The target was a DUF5615 domain-containing protein from Cyanophyceae, and the sequence used may represent a single domain. The site was a largely hydrophobic patch on its helices, bordered by polar side chains and a loop near the C-terminus. The binder was a 126-residue nanobody. All structures and binding effects described here were computed, and confirming them would take experiments.

Target sequence: MVRLYADEQFPRQVVELLRSLEHDVLTVQEAGNQGLSDEAVLAFAVNQNRAVLTLNRRDFFRLHRLNQEHCGIIACVDDGERQRMVMNIDQAINGLETLAGKLIRVYRVQPPNLSQ

Starting nanobody: QVQLQESGGGLVQAGGSLRLSCAASGGTSSLFYVAWFRQAPGKAREFAAGIWIYFDLTDYEDSVKGRFTISRDNAKNTMYLQMNSLKPEDTAVYYCAAADKISLRRRRRPEAFKYWGKGTQVTVSS

Folding the sequences together gives this model.
Amino acid sequence: MVRLYADEQFPRQVVELLRSLEHDVLTVQEAGNQGLSDEAVLAFAVNQNRAVLTLNRRDFFRLHRLNQEHCGIIACVDDGERQRMVMNIDQAINGLETLAGKLIRVYRVQPPNLSQ
Amino acid sequence: QVQLQESGGGLVQAGGSLRLSCAASGGTSSLFYVAWFRQAPGKAREFAAGIWIYFDLTDYEDSVKGRFTISRDNAKNTMYLQMNSLKPEDTAVYYCAAADKISLRRRRRPEAFKYWGKGTQVTVSS
């Protein structure tokens, strides 16, 4: 389980599936922060001890290069197969002890087999 | 309150087959993950197989993989465990379990499951 902050454009179905996987997801909409800059989104996430969850890869790559003092940035490629997108996000998270200061890239890949 | 009821257990000779059923009732639209556990005499309850309601994914303990198949009939709110090539070591009480929320890390842990059936006995003779 990790604490996430999903930016405004992030798909609602993916947010709900991540919550069913026991992740603590707050959205920009739920925080009342619609329309804020990417800098403000990242600053709020840091204030709340949350990693940013975003489709806006290029802007958040730039923010990461400028300042790595954050609680994590998960930059996803959009994927119309929402279940696949969720599993790839969850797998990327589960492979790490901490998200702090990291830029994690999530791509469209076939999720690994769950069997031992 | 979700209720789970297992059926289909019994006595079978080694090499035989059984199909277990788990009928779910009472607020089942919230269920996210359903699984079979088993408990042999004098042993801890252990995971056998699980299926995600909203993902096209199944999970099997190594000792049953290739012999057991978990499936679900959404129209009947019923989960099945087809058990083939049964062995004496498969003798156990089999429990149906379900969760509204469960992480991948916790998917095989009995304490992660909110709902449990009363169990059905499977006995495999030599």

Numbering is sequential along each chain and follows no antibody scheme. In the starting model, CDR2 set F55 against target L17, L21, Q83, V86 and M87, with binder W52 on target L114 and binder L57 on target M87. F32 of CDR1 covered target S20 and L21. CDR3 ran along target S20 and E22, forming hydrogen bonds through I102 and S103 and a salt bridge through R106.

Round 1 made the substitution I102→V in CDR3, and predicted binding was weaker. The backbone of I102 had been hydrogen-bonded to the backbone of target S20, while the variant could not be placed reliably. Valine keeps the same backbone groups and β-branching with one carbon fewer, so that contact did not explain the loss. The starting sequence remained the working design.

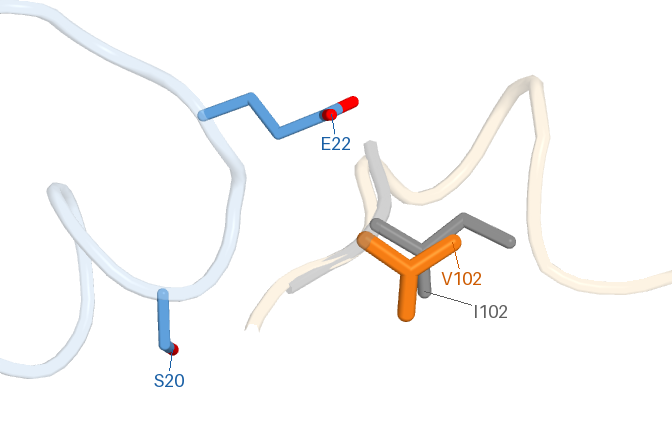
I102→V beside target S20 and E22, with the old side chain in gray, the new one in orange and target residues in blue. Dashes in these pictures mark polar contacts in a single prediction; some don't hold up in repeat predictions, and the text doesn't count them.

Round 2 combined F55→M in CDR2 with R107→W and R108→N in CDR3. The predicted effect was strongly negative, and no dependable pose emerged. F55 had occupied the hydrophobic patch, whereas R107 only grazed target L114 and R108 had no persistent partner. Exchanging a rigid ring for a flexible methionine was a plausible cause, though the substitutions were not tested separately.

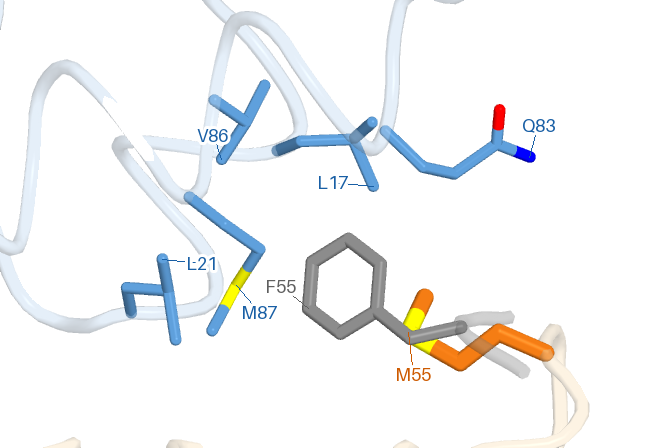
F55→M overlaid on the earlier pose, among target L17, L21, Q83, V86 and M87.

In round 3, F32→I, F55→L and L104→V made predicted binding much weaker. Both phenylalanines had met target L21, and binder L104 had rested against target M87, D90 and L114. Each replacement was still hydrophobic but smaller, so together they may have left too little surface in contact. The variant's position was too uncertain to check this.

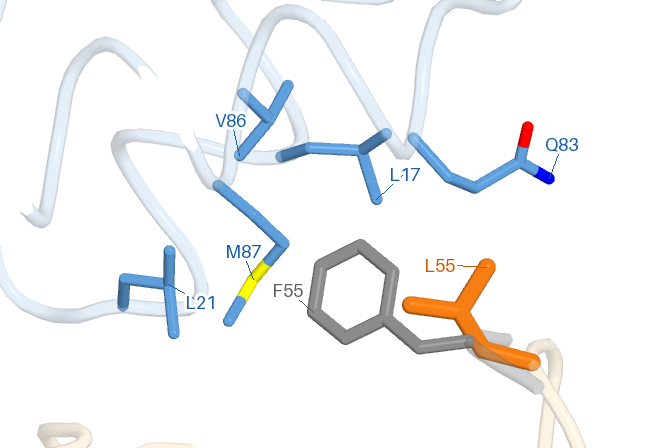
F55→L superimposed on the earlier pose, with target L17, L21, Q83, V86 and M87.

Round 4 tried F55→L, L104→R and R107→A, with a large negative predicted effect. The set removed the ring from the helical patch, put a charge where leucine had touched target M87 and L114, and shortened a peripheral arginine. No reliable arrangement was found, and the loss could not be assigned to any one change.

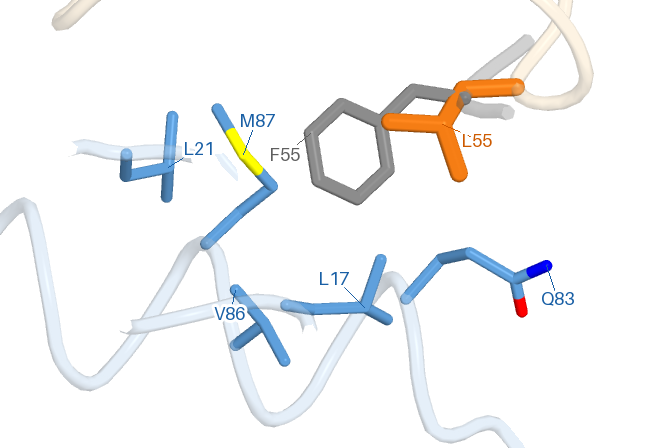
Target L17, L21, Q83, V86 and M87 around F55→L, drawn in the earlier design's pose.

Round 5 introduced L57→Q in CDR2, and predicted binding became stronger. Leucine had contacted target M87, while glutamine reached both M87 and L114. Its methylenes can lie against nonpolar side chains while its amide stays hydrated, which may have suited the rim of the patch. The gain came despite binder K65 losing target S115 and binder L104 losing target M87. Q57 entered the working design, in whose model Y54 also hydrogen-bonded to target Q13, and R107 to the backbone of target L114.

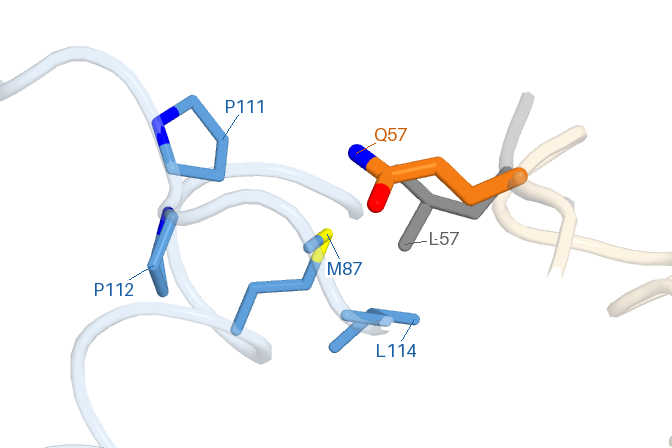
L57→Q next to target M87, P111, P112 and L114.

Round 6 added F55→L, I102→V and L104→R to that design. Predicted binding was far weaker, with no trustworthy placement. F55 had been lying against target L21, Q83, V86 and M87, I102 bonding to target S20, and L104 touching target L114. As in round 4, a smaller central side chain and a new charge near nonpolar surface may have been a poor combination.

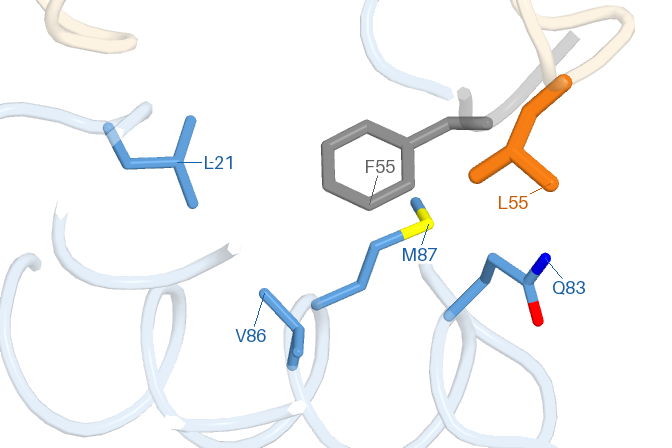
F55→L laid onto the earlier pose, facing target L21, Q83, V86 and M87.

For round 7, the substitutions were Y54→R, K101→R and R108→F, and the predicted effect was negative. R54 stayed against target L17 but exchanged the tyrosine's bond to target Q13 for a backbone hydrogen bond to target Q83. R101 kept the lysine's contact with target S20, reached E22 and bonded to the backbone of R19. F108 found no lasting partner, where arginine had brushed target S115. Meanwhile binder W52 lost target L114 and binder F55 lost target V86, suggesting that new contacts at the polar edge did not repay losses elsewhere.

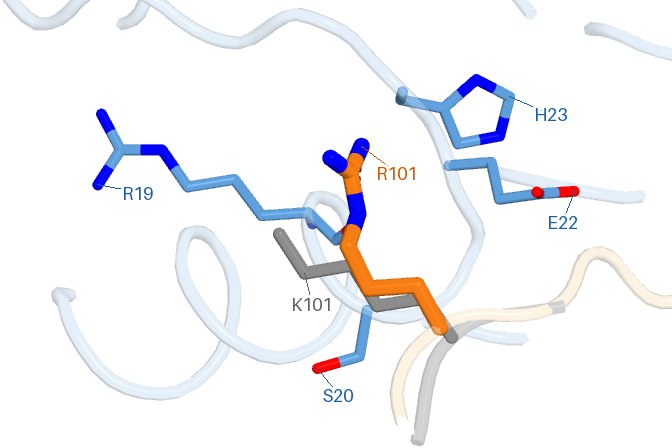
K101→R alongside target R19, S20, E22 and H23.

Round 8 brought in W52→I, Y54→M and D100→N, leaving predicted binding essentially unchanged. I52 retained target L114 but lacked the tryptophan's reach to L21. M54 kept target L17, with a backbone bond to Q83 replacing the bond to Q13, and N100 lost a marginal contact with target S20. Among other shifts, binder L104 moved from target L114 to L21, binder D59 picked up L114, and binder S103 lost a hydrogen bond to target E22. Gains and losses apparently balanced, so the rings at 52 and 54 seemed dispensable here. The set was not carried forward.

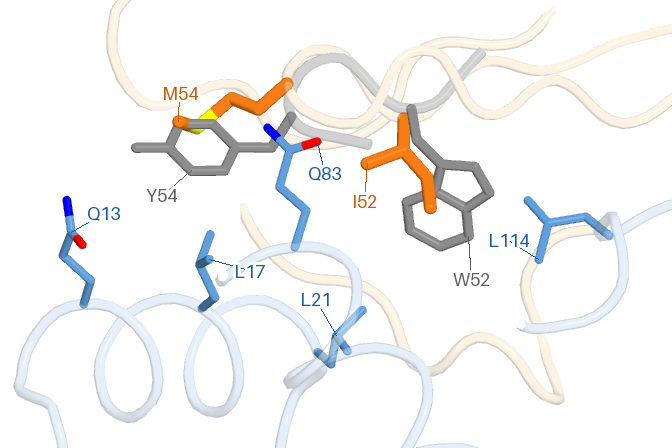
Y54→M and W52→I with target Q13, L17, L21, Q83 and L114.

With F32→P, Q57→R and R107→Q in round 9, predicted binding was much weaker. The original residues had all been engaged: F32 with target S20 and L21, Q57 with target M87 and L114, and R107 with the backbone of L114. Proline might have distorted CDR1, and arginine might have fitted poorly beside target M87, but the variant yielded no credible pose in which to examine either idea.

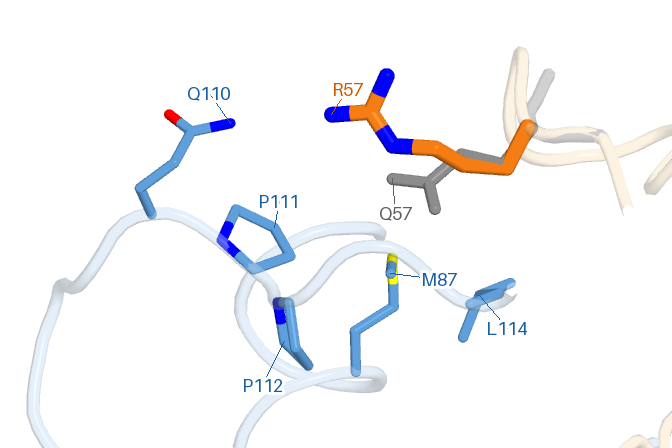
Q57→R overlaid on the earlier pose, near target M87, Q110, P111, P112 and L114.

Round 10 tested F55→L alone. Its predicted effect was strongly negative. Phenylalanine had spanned target L21, Q83, V86 and M87, and with leucine the nanobody had no well-defined position. In this sequence background, the smaller branched side chain presumably could not replace the ring's broad surface.

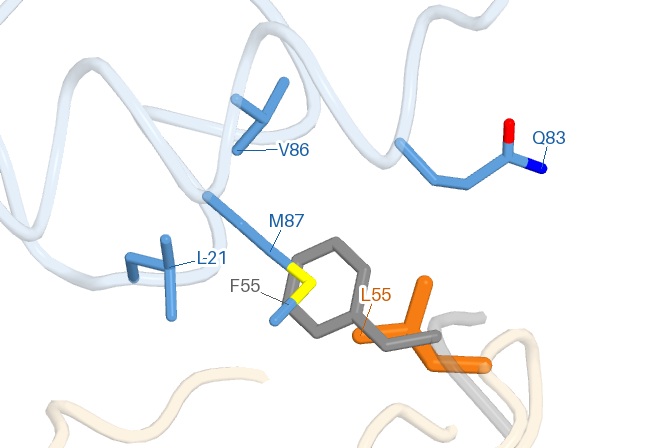
F55→L in the earlier design's pose, surrounded by target L21, Q83, V86 and M87.

Round 11 made the single substitution L104→D, which sharply weakened predicted binding. Leucine had leaned on target L114, and the variant could not be positioned with confidence. Aspartate would give up that hydrophobic contact and bring a negative charge near target D90, so both desolvation and repulsion were possible costs.

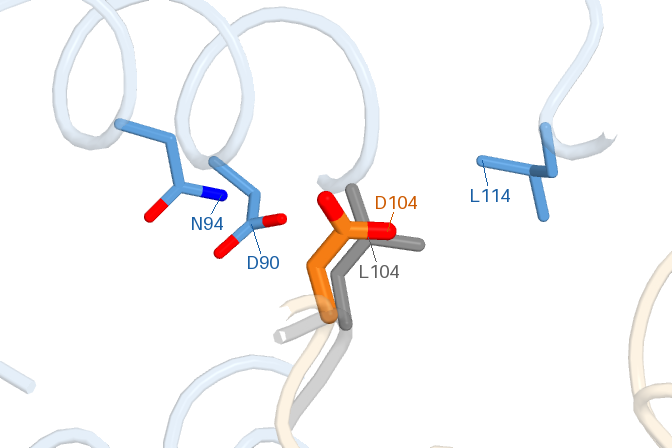
L104→D superimposed on the earlier pose, beside target D90, N94 and L114.

In round 12, Y54→F, Q57→L and I102→Y had a large negative predicted effect. Phenylalanine lacked the hydroxyl that probably bonded to target Q13, leucine reversed the substitution from round 5, and tyrosine added bulk where the binder's backbone met target S20. Any of these could have contributed, and the model was too uncertain to show new contacts.

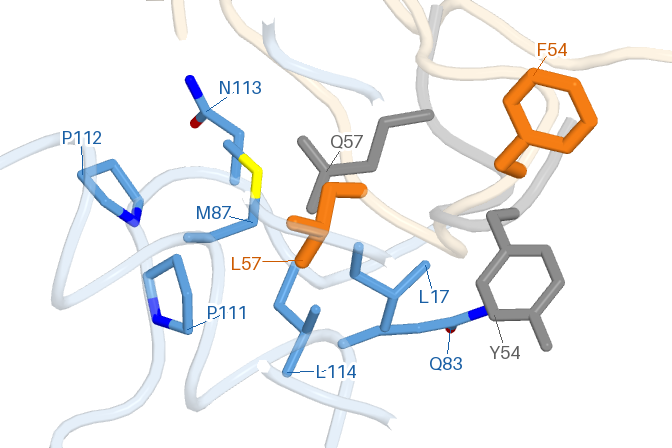
Q57→L and Y54→F with target L17, Q83, M87 and P111 through L114.

Round 13 examined S103→K in CDR3, and predicted binding came out far weaker. Serine had sat closely against target E22, hydrogen-bonding through both backbone and side chain. Although lysine complements glutamate in charge, the variant had no convincing pose. Its long side chain may not have fitted a spot where the chains approached so closely.

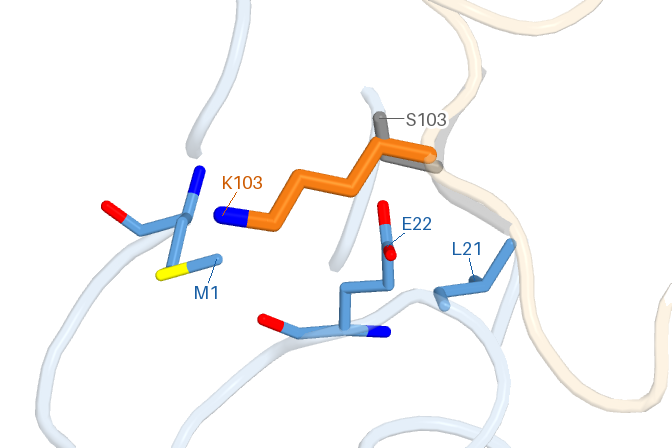
S103→K laid onto the earlier pose, with target M1, L21 and E22.

Round 14 changed CDR2 through W52→L, F55→L and T58→I. The predicted effect was positive. L55 contacted target L17, L21, Q83 and V86, gaining L17 and giving up M87 relative to phenylalanine. L52 only skimmed target L114, where tryptophan had met both L21 and L114, and I58 remained marginal, as threonine had been. Further along, binder D59 met target L114, the backbone of binder Y60 bonded to target S115, and binder K65 regained S115. Binder Y54 loosened from target L17, and binder S103 kept only its backbone bond to target E22.

Since F55→L alone had been so damaging, its accompanying substitutions evidently mattered. A smaller residue at 52 may have let CDR2 and the adjoining framework settle toward the target's C-terminal loop, but no variant separated that from the change at 58. All three joined the working design.

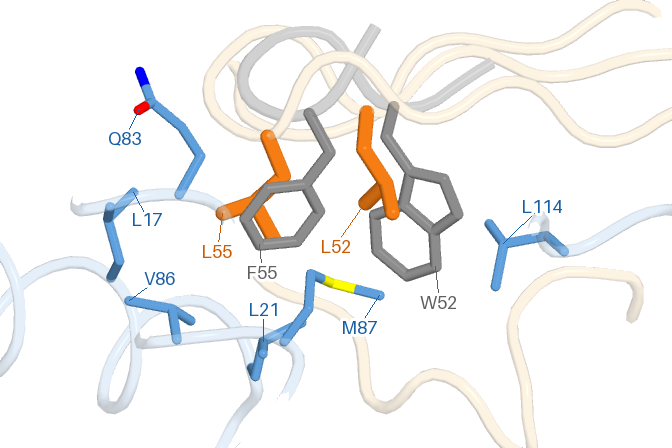
F55→L and W52→L among target L17, L21, Q83, V86, M87 and L114.

Round 15 applied Y54→K, D56→N and I102→V, giving stronger predicted binding. Before and after, position 54 made only glancing contact with target L17 and Q83, as did position 56 with Q83. V102 preserved the backbone bond to target S20. These contacts did not explain the improvement, or why valine was acceptable here after its result in round 1. The working design took on the whole set.

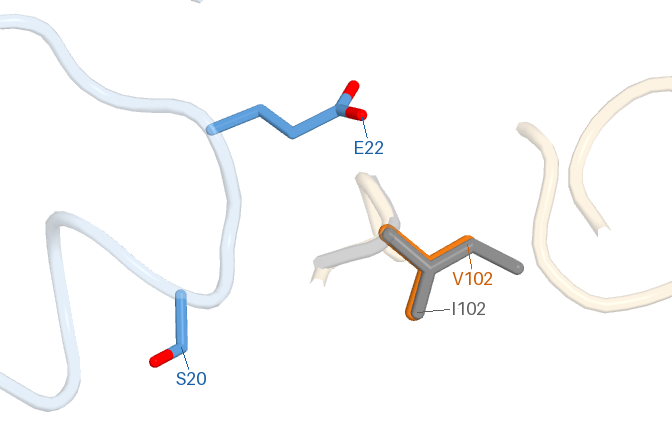
I102→V shown with target S20 and E22.

Round 16 tried L55→A, and the predicted effect was strongly negative. Leucine had covered target L17, L21, Q83 and V86, whereas the alanine variant lacked a reliable placement. A methyl group was probably too small to fill that space, and the working design kept L55.

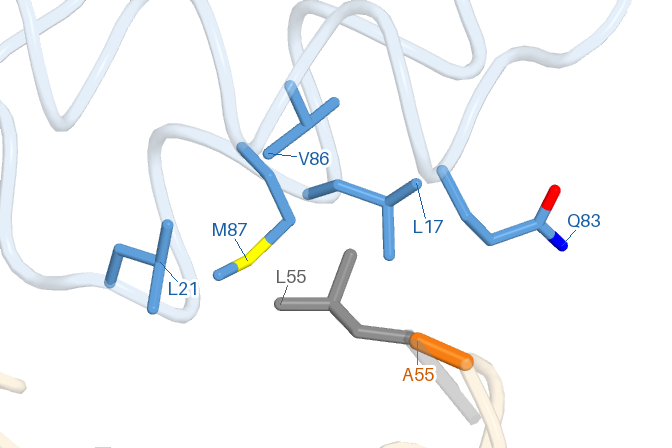
L55→A overlaid on the earlier pose, with target L17, L21, Q83, V86 and M87.

The best design overall came from round 15 and carried W52→L, Y54→K, F55→L, D56→N, L57→Q, T58→I and I102→V. Its predicted binding was far stronger than that of the start, and its interface was modelled with confidence.

Final nanobody: QVQLQESGGGLVQAGGSLRLSCAASGGTSSLFYVAWFRQAPGKAREFAAGILIKLNQIDYEDSVKGRFTISRDNAKNTMYLQMNSLKPEDTAVYYCAAADKVSLRRRRRPEAFKYWGKGTQVTVSS

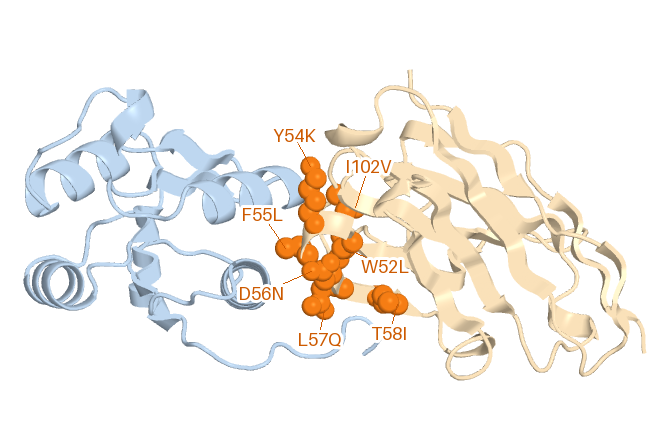
The whole final complex, with the target in pale blue, the binder in pale orange and side chains that differ from the start as orange spheres.

Against this target, the predictions favored a substantial hydrophobic side chain at binder position 55, facing target L17, L21 and V86. Phenylalanine served in the original loop, and leucine only in designs that also had L52 and I58. Binder F32 and L104 supplied further nonpolar contact around target L21, while glutamine was preferred to leucine at 57, beside target M87 and L114.

At the polar edge, the favored design held target S20 and E22 through the backbones of binder V102 and a small S103, supported by K101 and the R106 salt bridge. Binder R105 bonded to the backbone of target N94, and binder D59, Y60, K65 and R107 engaged the target's L114–S115 stretch. The predictions argued against alanine at 55, aspartate at 104 and lysine at 103, and less directly against replacing F32 or putting arginine at 104. They also favored judging a substitution in its context, since F55→L and I102→V each weakened predicted binding alone yet both belonged to the best design.